Client: The target is allergen Asp f 15 from Ajellomycetaceae.

Target sequence: MKSSILSTAVLLLSLSKLALFQQVMPVTYDENYDNGHMDLLTTACSDGSNGLVTKGFNVTGDLPTFPGVGAAFSVEGWNSSNCGKCYKLTFKHTGMAMPVIAIDQAGNGFNIAKAAMDQLTGGRATDLGNVSMAVIEAATGDCWM

Starting minibinder: GPEDLLDAGSPKEMRRLMRDQMNARVEAQLAAEGETDPARREARRGELYRELSAEYRPYKDESRRRLEAQ

In silico complex, binder last:
Amino acid sequence: MKSSILSTAVLLLSLSKLALFQQVMPVTYDENYDNGHMDLLTTACSDGSNGLVTKGFNVTGDLPTFPGVGAAFSVEGWNSSNCGKCYKLTFKHTGMAMPVIAIDQAGNGFNIAKAAMDQLTGGRATDLGNVSMAVIEAATGDCWM
Amino acid sequence: GPEDLLDAGSPKEMRRLMRDQMNARVEAQLAAEGETDPARREARRGELYRELSAEYRPYKDESRRRLEAQ
């Protein structure tokens, strides 16, 4: 009885905390990420122990979620421990979501392939340019990494 | 050319410069070669990026080392 009451209170607090894990971030696009031949050596997630080249990926087109790739807020510079992380981006207006692999350094939010922005916005990347999206870190398996 | 990476003021600028130069050189070379078949042109594009990657790699590595030493 007393154990169950404590478990319920902890569960409720945990659910409230999980609801606060969703973050809204600005998302822009860059057609360089649409280039499936783009050499990952030109990115912050190139070589080094955390790099994607070290893990056997050579170009953007090698990544399983391509064109769902881009620069991410969490990549602070070369060889970031956040290289290769999987994010689920959701554009709330359309309800569309897709997995995006972090491959490069961004300052704030995400900068993704134009094709990825069009998939999320229903073809409105050029019209919108910079949109707010819901972001959550996903398991690596959700990006087939 | 690729030696220009050694004068970049930051790692982010160096990576942007490398990307911009490689893109420009690939498109210029494809235009000069004149291949019009889409499949052969796309295959050629991939080859050019691979060749340029090998050319740029030592300069990228040296530029990073110099910037990290600052």

Consultant: The structures here are computed, as is every binding outcome drawn from them; nothing is measured.

Client: What does R45Q+G46S do to the binder?

Consultant: Both positions lie in helix 3, where R45 rests against target H37 and G46 only grazes it. The variant ranks lower than the starting design, which remains the incumbent. It has no reliable placement on the target, so contacts cannot say which mutation is responsible.

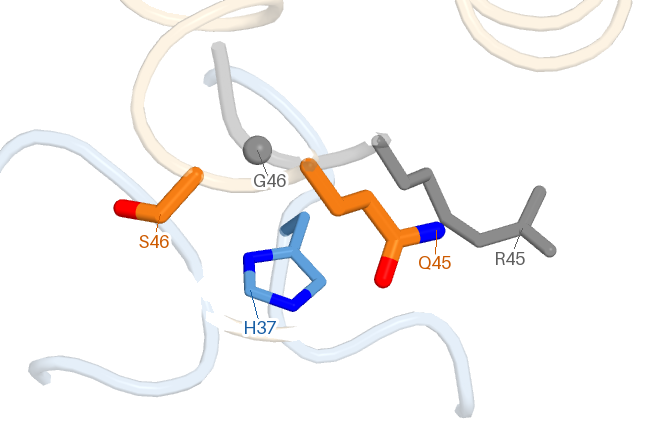
R45Q+G46S beside target H37, with old side chains in gray, new ones in orange and target residues in blue. These views use one predicted model apiece and draw its polar contacts as dashes; the text goes by what most predictions agree on, which may be fewer bonds.

Client: And R64Q?

Consultant: Farther along helix 3, R64 forms a salt bridge with target D47 and leans on target W78. Predicted binding is much stronger, and this becomes the incumbent. Q64 gives up the bridge but keeps the tryptophan contact, which binder E68 now shares, while binder K60 leaves target L41. A shorter, neutral side chain may let the helix settle better against the aromatic ring.

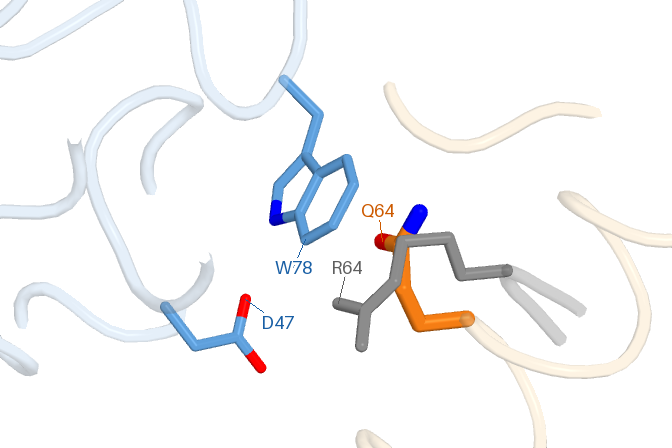
R64Q with target D47 and W78.

Client: What about R15M?

Consultant: R15, in helix 2, lies across target T42, T43 and A44 and hydrogen-bonds to target Q105. The mutation is predicted to impair binding severely. Methionine touches target T43, A44 and W78 but lacks the hydrogen bond, and binder M18 comes off target L41. Arginine's polar tip probably helps hold this helix in position.

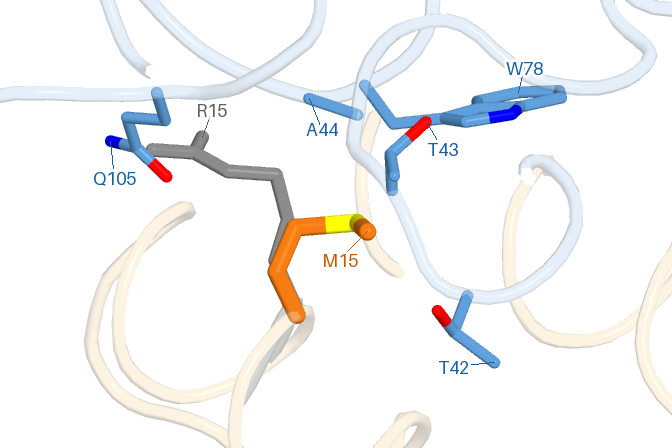
R15M with target T42, T43, A44, W78 and Q105, the old binder laid onto the new pose.

Client: How does K12R+G46D fare?

Consultant: K12 in helix 2 hardly reaches target Q105, and G46 just brushes target H37. This variant is far inferior by the score, and no dependable complex emerges. There may be little room for a side chain at binder position 46, though K12R could also contribute.

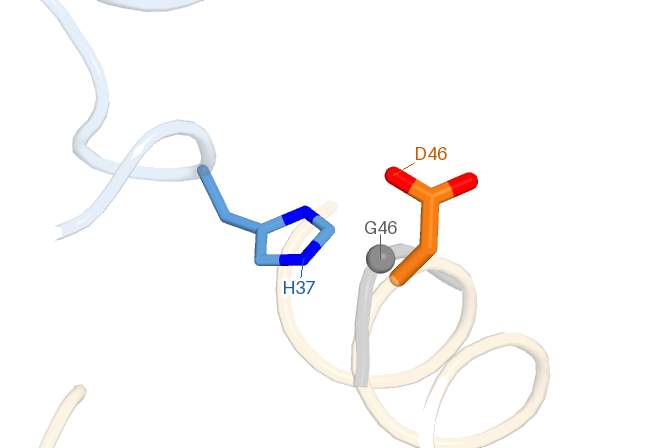
G46D next to target H37.

Client: What happens with E42D+Y49M?

Consultant: In helix 3, E42 hydrogen-bonds to target H37, while Y49 rests on that histidine and hydrogen-bonds to target N35. The predicted effect is positive, and both mutations join Q64 in the incumbent. D42 bonds to the histidine too, adding a backbone hydrogen bond. M49 keeps the packing without tyrosine's bond, and binder K60 gains a hydrogen bond to target S46. The shorter acid may fit the histidine's loop more closely, but either mutation could supply the gain.

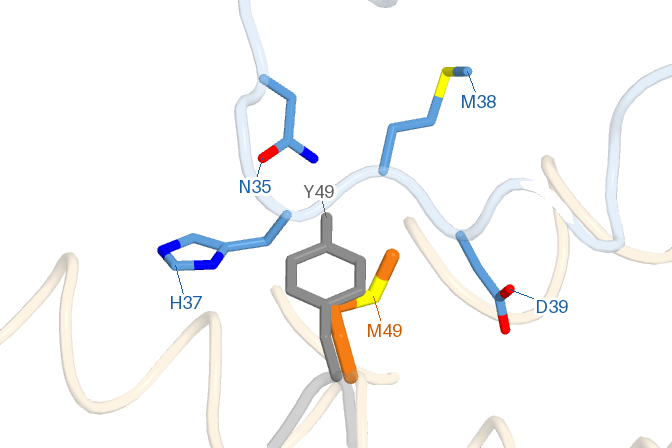
Y49M among target N35, H37, M38 and D39.

Client: And R15F+M18N?

Consultant: R15 spans target T42 to A44 and bonds to target Q105; M18, a turn along helix 2, covers target L41 and T42. Predicted binding is much weaker, with no trustworthy docked arrangement. Phenylalanine cannot make arginine's hydrogen bond, and polar asparagine is a poor partner for leucine, so both are plausible causes.

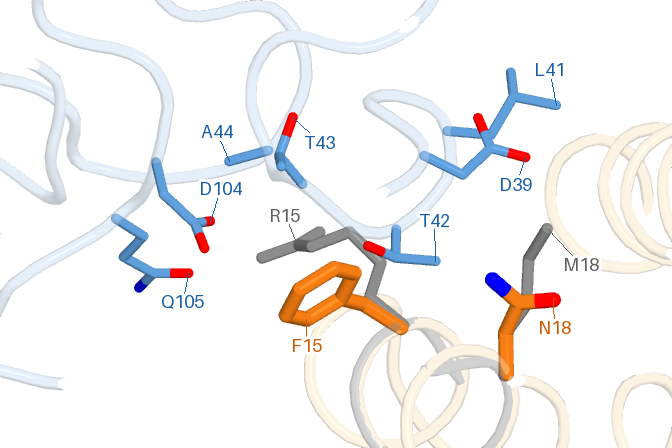
R15F+M18N laid onto the earlier design's pose, near target L41, T42, T43, A44 and Q105.

Client: What comes of G46S+Q64R?

Consultant: G46 sits at the edge of target H37, and Q64 lies against target W78. The pair ranks far lower, and its position on the target is uncertain. It reverses a mutation that helps greatly on its own, which may be explanation enough; the serine's share is unknown.

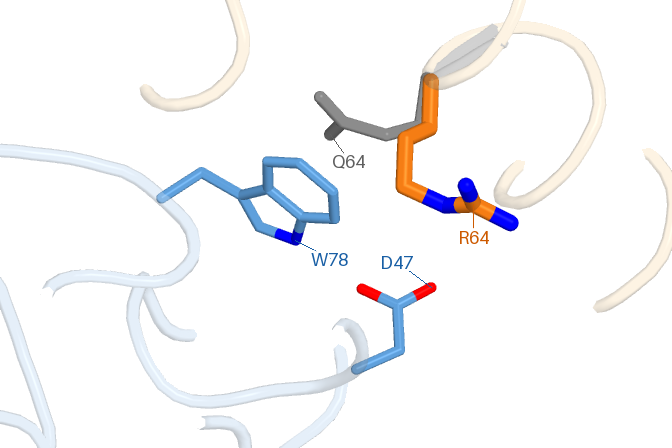
Q64R with target D47 and W78, the variant laid onto the earlier design's pose.

Client: How about K12E+D42E?

Consultant: K12 is only marginally in touch with target Q105, while D42 holds target H37 through hydrogen bonds. The predicted effect is strongly negative. E12 now presses on that glutamine and hydrogen-bonds to it, but E42 retains only the backbone bond to the histidine. The longer acid may fit poorly, or the charge reversal at binder position 12 may cost more than its contacts return.

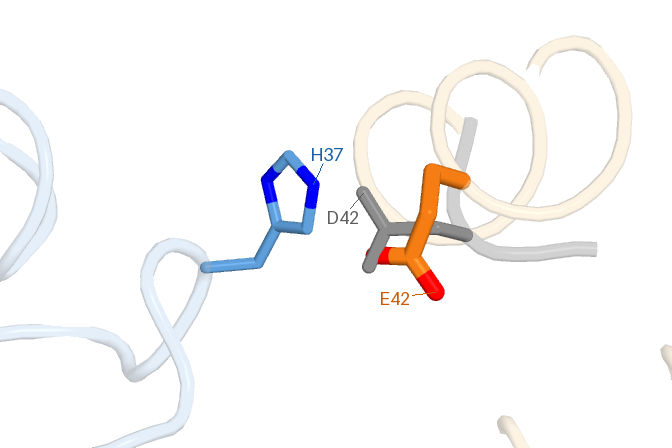
D42E beside target H37.

Client: What does R45A+L67F give?

Consultant: R45 leans on target H37, and L67, late in helix 3, has no consistent partner on the target. The variant is superior by the score, so both mutations are carried forward. A45 scarcely meets the histidine and F67 still lacks a lasting contact, but binder D42 now nestles against target H37 and binder M49 against target D39. Removing the bulky arginine may let its neighbours close in, although an indirect effect of F67 is possible.

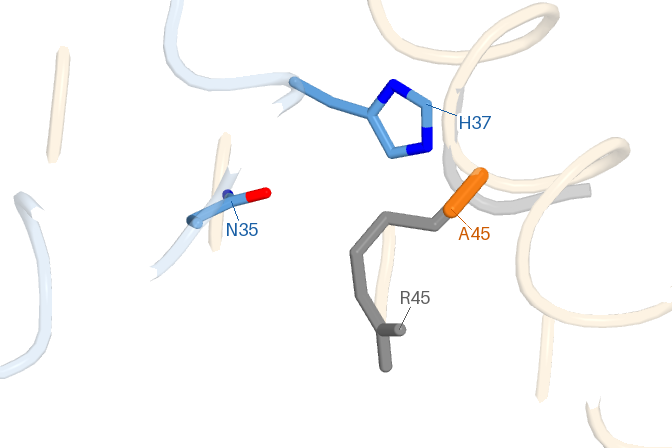
R45A near target N35 and H37.

Client: And M49Y+Q64M?

Consultant: In the incumbent, M49 touches target D39 and Q64 touches target W78. Predicted binding is weaker. Y49 regains its bond to target N35 and rests on target H37. M64 stays on the tryptophan, but binder E68 leaves it and binder K60 loses its bond to target S46. Helix 3 may shift enough to outweigh the restored hydrogen bond.

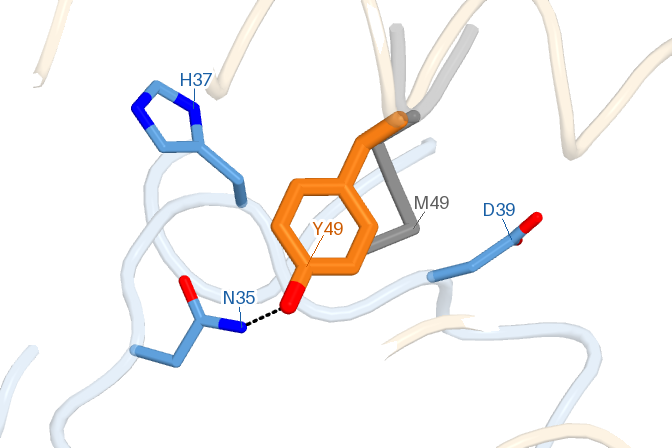
M49Y with target N35, H37 and D39.

Client: Where does M49H+K60M land?

Consultant: M49 lies against target D39, while K60 in helix 3 hydrogen-bonds to target S46 and pairs with the charge of target D47. The variant ranks lower. H49 bonds to target N35 and touches target H37, and M60 trades lysine's polar links for contact with target L41. Binder R15 turns from target A44 and Q105 toward target L41, S46 and D47, and binder M22 leaves target D39. Losing the lysine may draw that arginine from its usual seat.

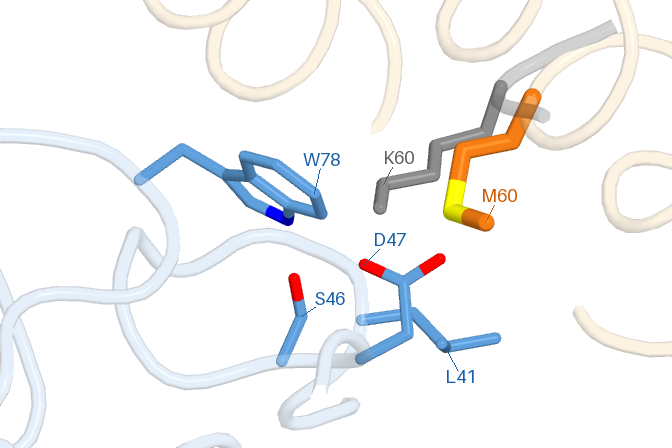
K60M with target L41, S46, D47 and W78.

Client: What about R15I+R19E?

Consultant: R15 engages target T42 to A44 and Q105. R19, also in helix 2, lies along target N32, M38 and T42, hydrogen-bonds to that threonine's backbone and side chain, and forms a salt bridge with target D104. Together the mutations are predicted to impair binding greatly, leaving no convincing pose. Isoleucine has no polar tip, and glutamate would bring negative charge toward the target's aspartate, so either could be at fault.

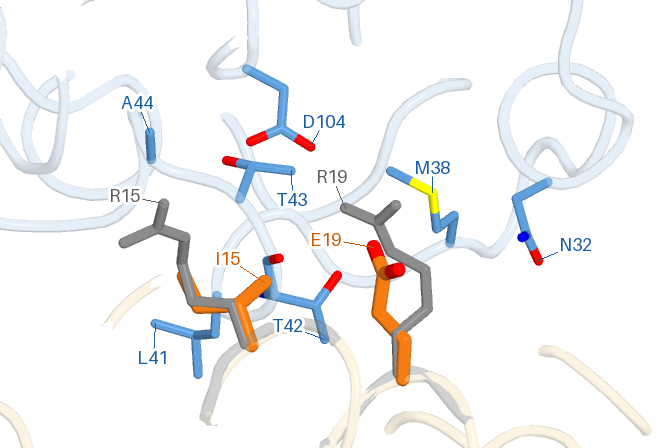
R15I+R19E laid onto the earlier design's pose, near target N32, M38, T42, T43, A44 and D104.

Client: How does M22Y do?

Consultant: M22, in helix 2, sits against target D39. The mutation is inferior by the score. Tyrosine keeps that contact, adds a hydrogen bond to it and reaches target T42, and binder R57 gains a salt bridge to target D47. However, binder D42 and M49 lose packing, and binder K60 loses its bond to target S46. The ring seems to gain locally at the expense of helix 3.

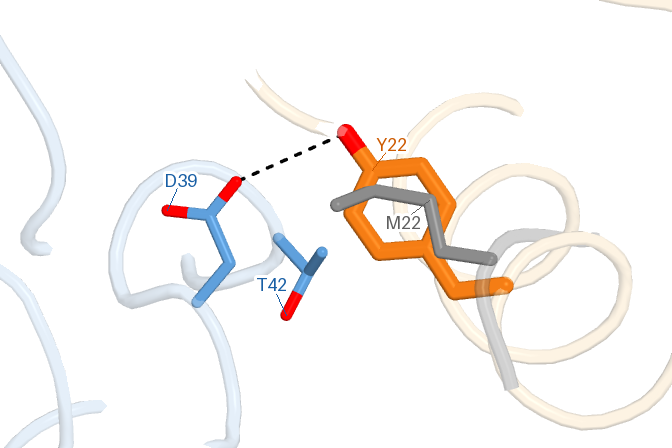
M22Y with target D39 and T42.

Client: And M22W?

Consultant: This replaces the same methionine on target D39, and the predicted effect is negative. Tryptophan touches target D39 and T42, but binder M18, R19 and D42 lose their packing against target L41, T42 and H37, respectively. A flexible chain probably fits this space more easily than either rigid ring.

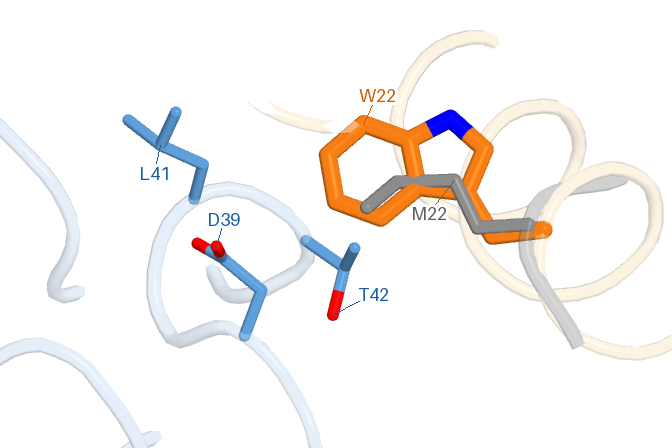
M22W with target D39, L41 and T42.

Client: What is the result of R19K+D42E?

Consultant: R19 combines packing with polar links to target T42 and D104, and D42 both bonds to and rests on target H37. Predicted binding is far weaker. K19 still lies along target N32, M38 and T42 but makes none of those links; E42 keeps its hydrogen bonds and loses the packing. Both charges are preserved, which suggests that side-chain geometry matters at one or both sites.

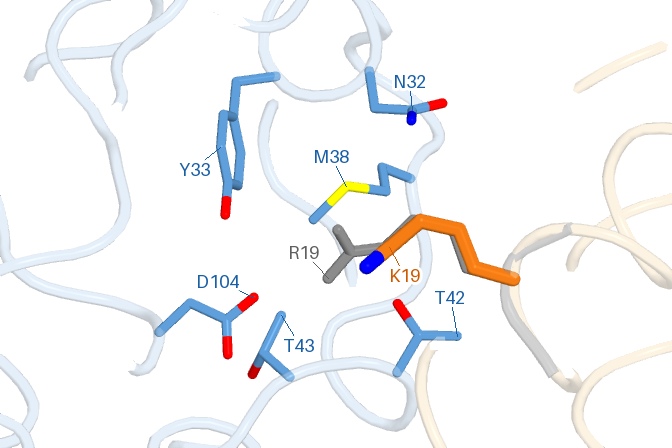
R19K among target N32, M38, T42 and D104.

Client: How does M22H+S53N compare?

Consultant: M22 rests against target D39, and S53, in helix 3, hydrogen-bonds to the same aspartate. The variant ranks far lower than the incumbent. H22 keeps the packing and adds a hydrogen bond to that aspartate, while N53 keeps its bond and also presses on target D39 and L41. These contacts do not explain the drop, though it fits the pattern of the other rings at binder position 22.

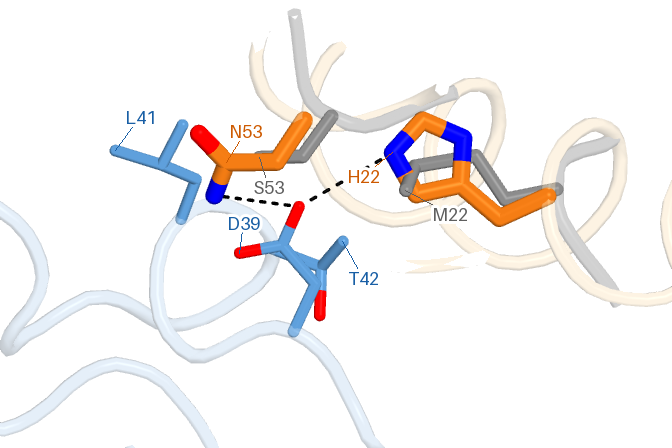
M22H+S53N with target D39, L41 and T42.

Client: What about R19L by itself?

Consultant: That removes the arginine bonded to target T42 and bridged to target D104. The variant ranks about level with the incumbent, which stays. Leucine keeps the contacts with target N32, M38 and T42, and binder M49 picks up target H37. Nonpolar packing can apparently stand in for the polar links. The drop with R19K+D42E may therefore stem from E42, or from lysine carrying an unpaired charge into this site.

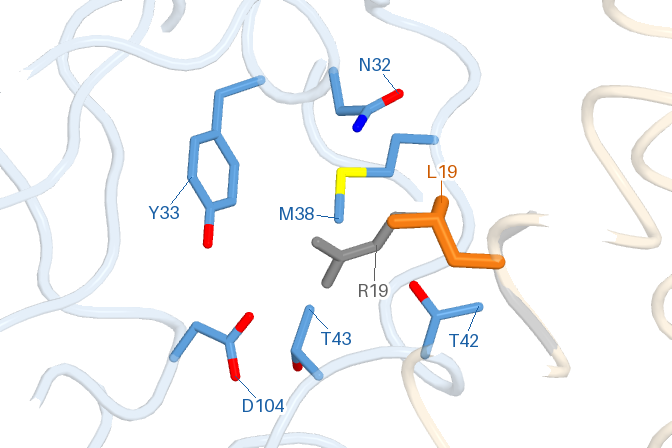
R19L among target N32, M38, T42 and D104.

Client: And A45F+R57V?

Consultant: In helix 3, A45 only skims target H37 and R57 lies against target L41. The pair is predicted to impair binding sharply. F45 reaches target N35 and H37, while V57 all but loses the leucine, which binder K60 now touches. Binder M18, M22 and D42 each lose packing. The ring may crowd the histidine's loop, and valine is probably too short, besides being poorly suited to a helix.

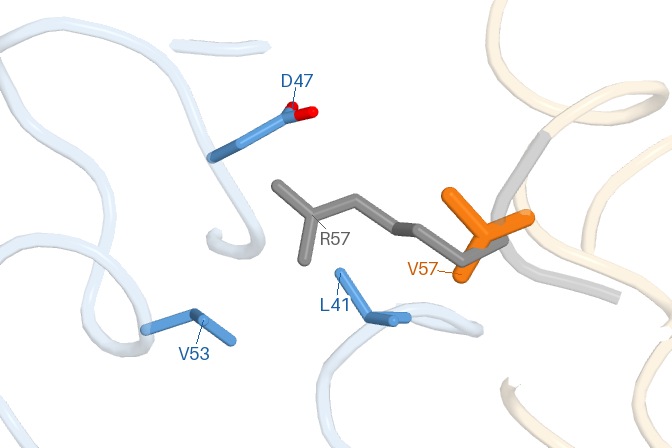
R57V near target L41, D47 and V53.

Client: Which design is best overall?

Consultant: The incumbent carrying E42D+R45A+Y49M+R64Q+L67F. It ranks far higher than the start, and its interface is predicted with confidence.

Its sequence: GPEDLLDAGSPKEMRRLMRDQMNARVEAQLAAEGETDPARRDARAGELMRELSAEYRPYKDESQRRFEAQ

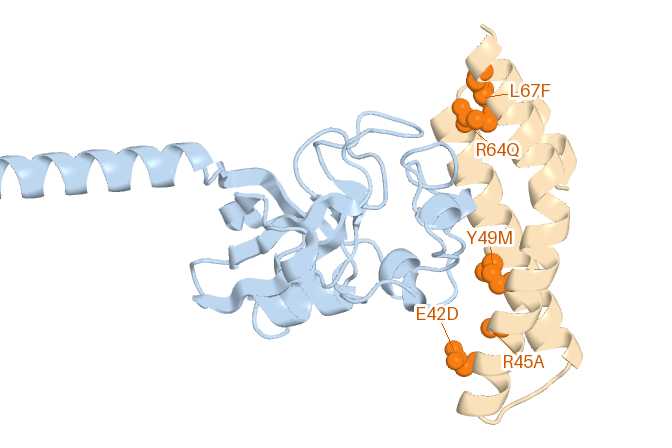
The whole final complex, with the target pale blue, the binder pale orange and side chains that differ from the start as orange spheres.

Client: So what does this target want from a binder?

Consultant: On helix 2, the predictions favor arginine at 15, reaching across target T42 to A44 and bonding to target Q105. They favor flexible methionines at 18 and 22, over target L41, T42 and D39. Position 19 should cover target N32, M38 and T42, which arginine and leucine do about equally well.

On helix 3, they favor a short acid at 42 against target H37, small residues at 45 and 46, and methionine at 49 with serine at 53 beside target D39. Farther along come a long side chain at 57 for target L41, lysine at 60 for target S46 and D47, and glutamine at 64 on target W78. Only positions 15, 19, 22 and 64 are tested singly, so the other preferences are less certain.

The predictions argue against nonpolar replacements at 15, rings at 22, bulk at 45 or 46, and arginine at 64. They also disfavor adding a hydrogen bond when it unseats packing elsewhere along the helices.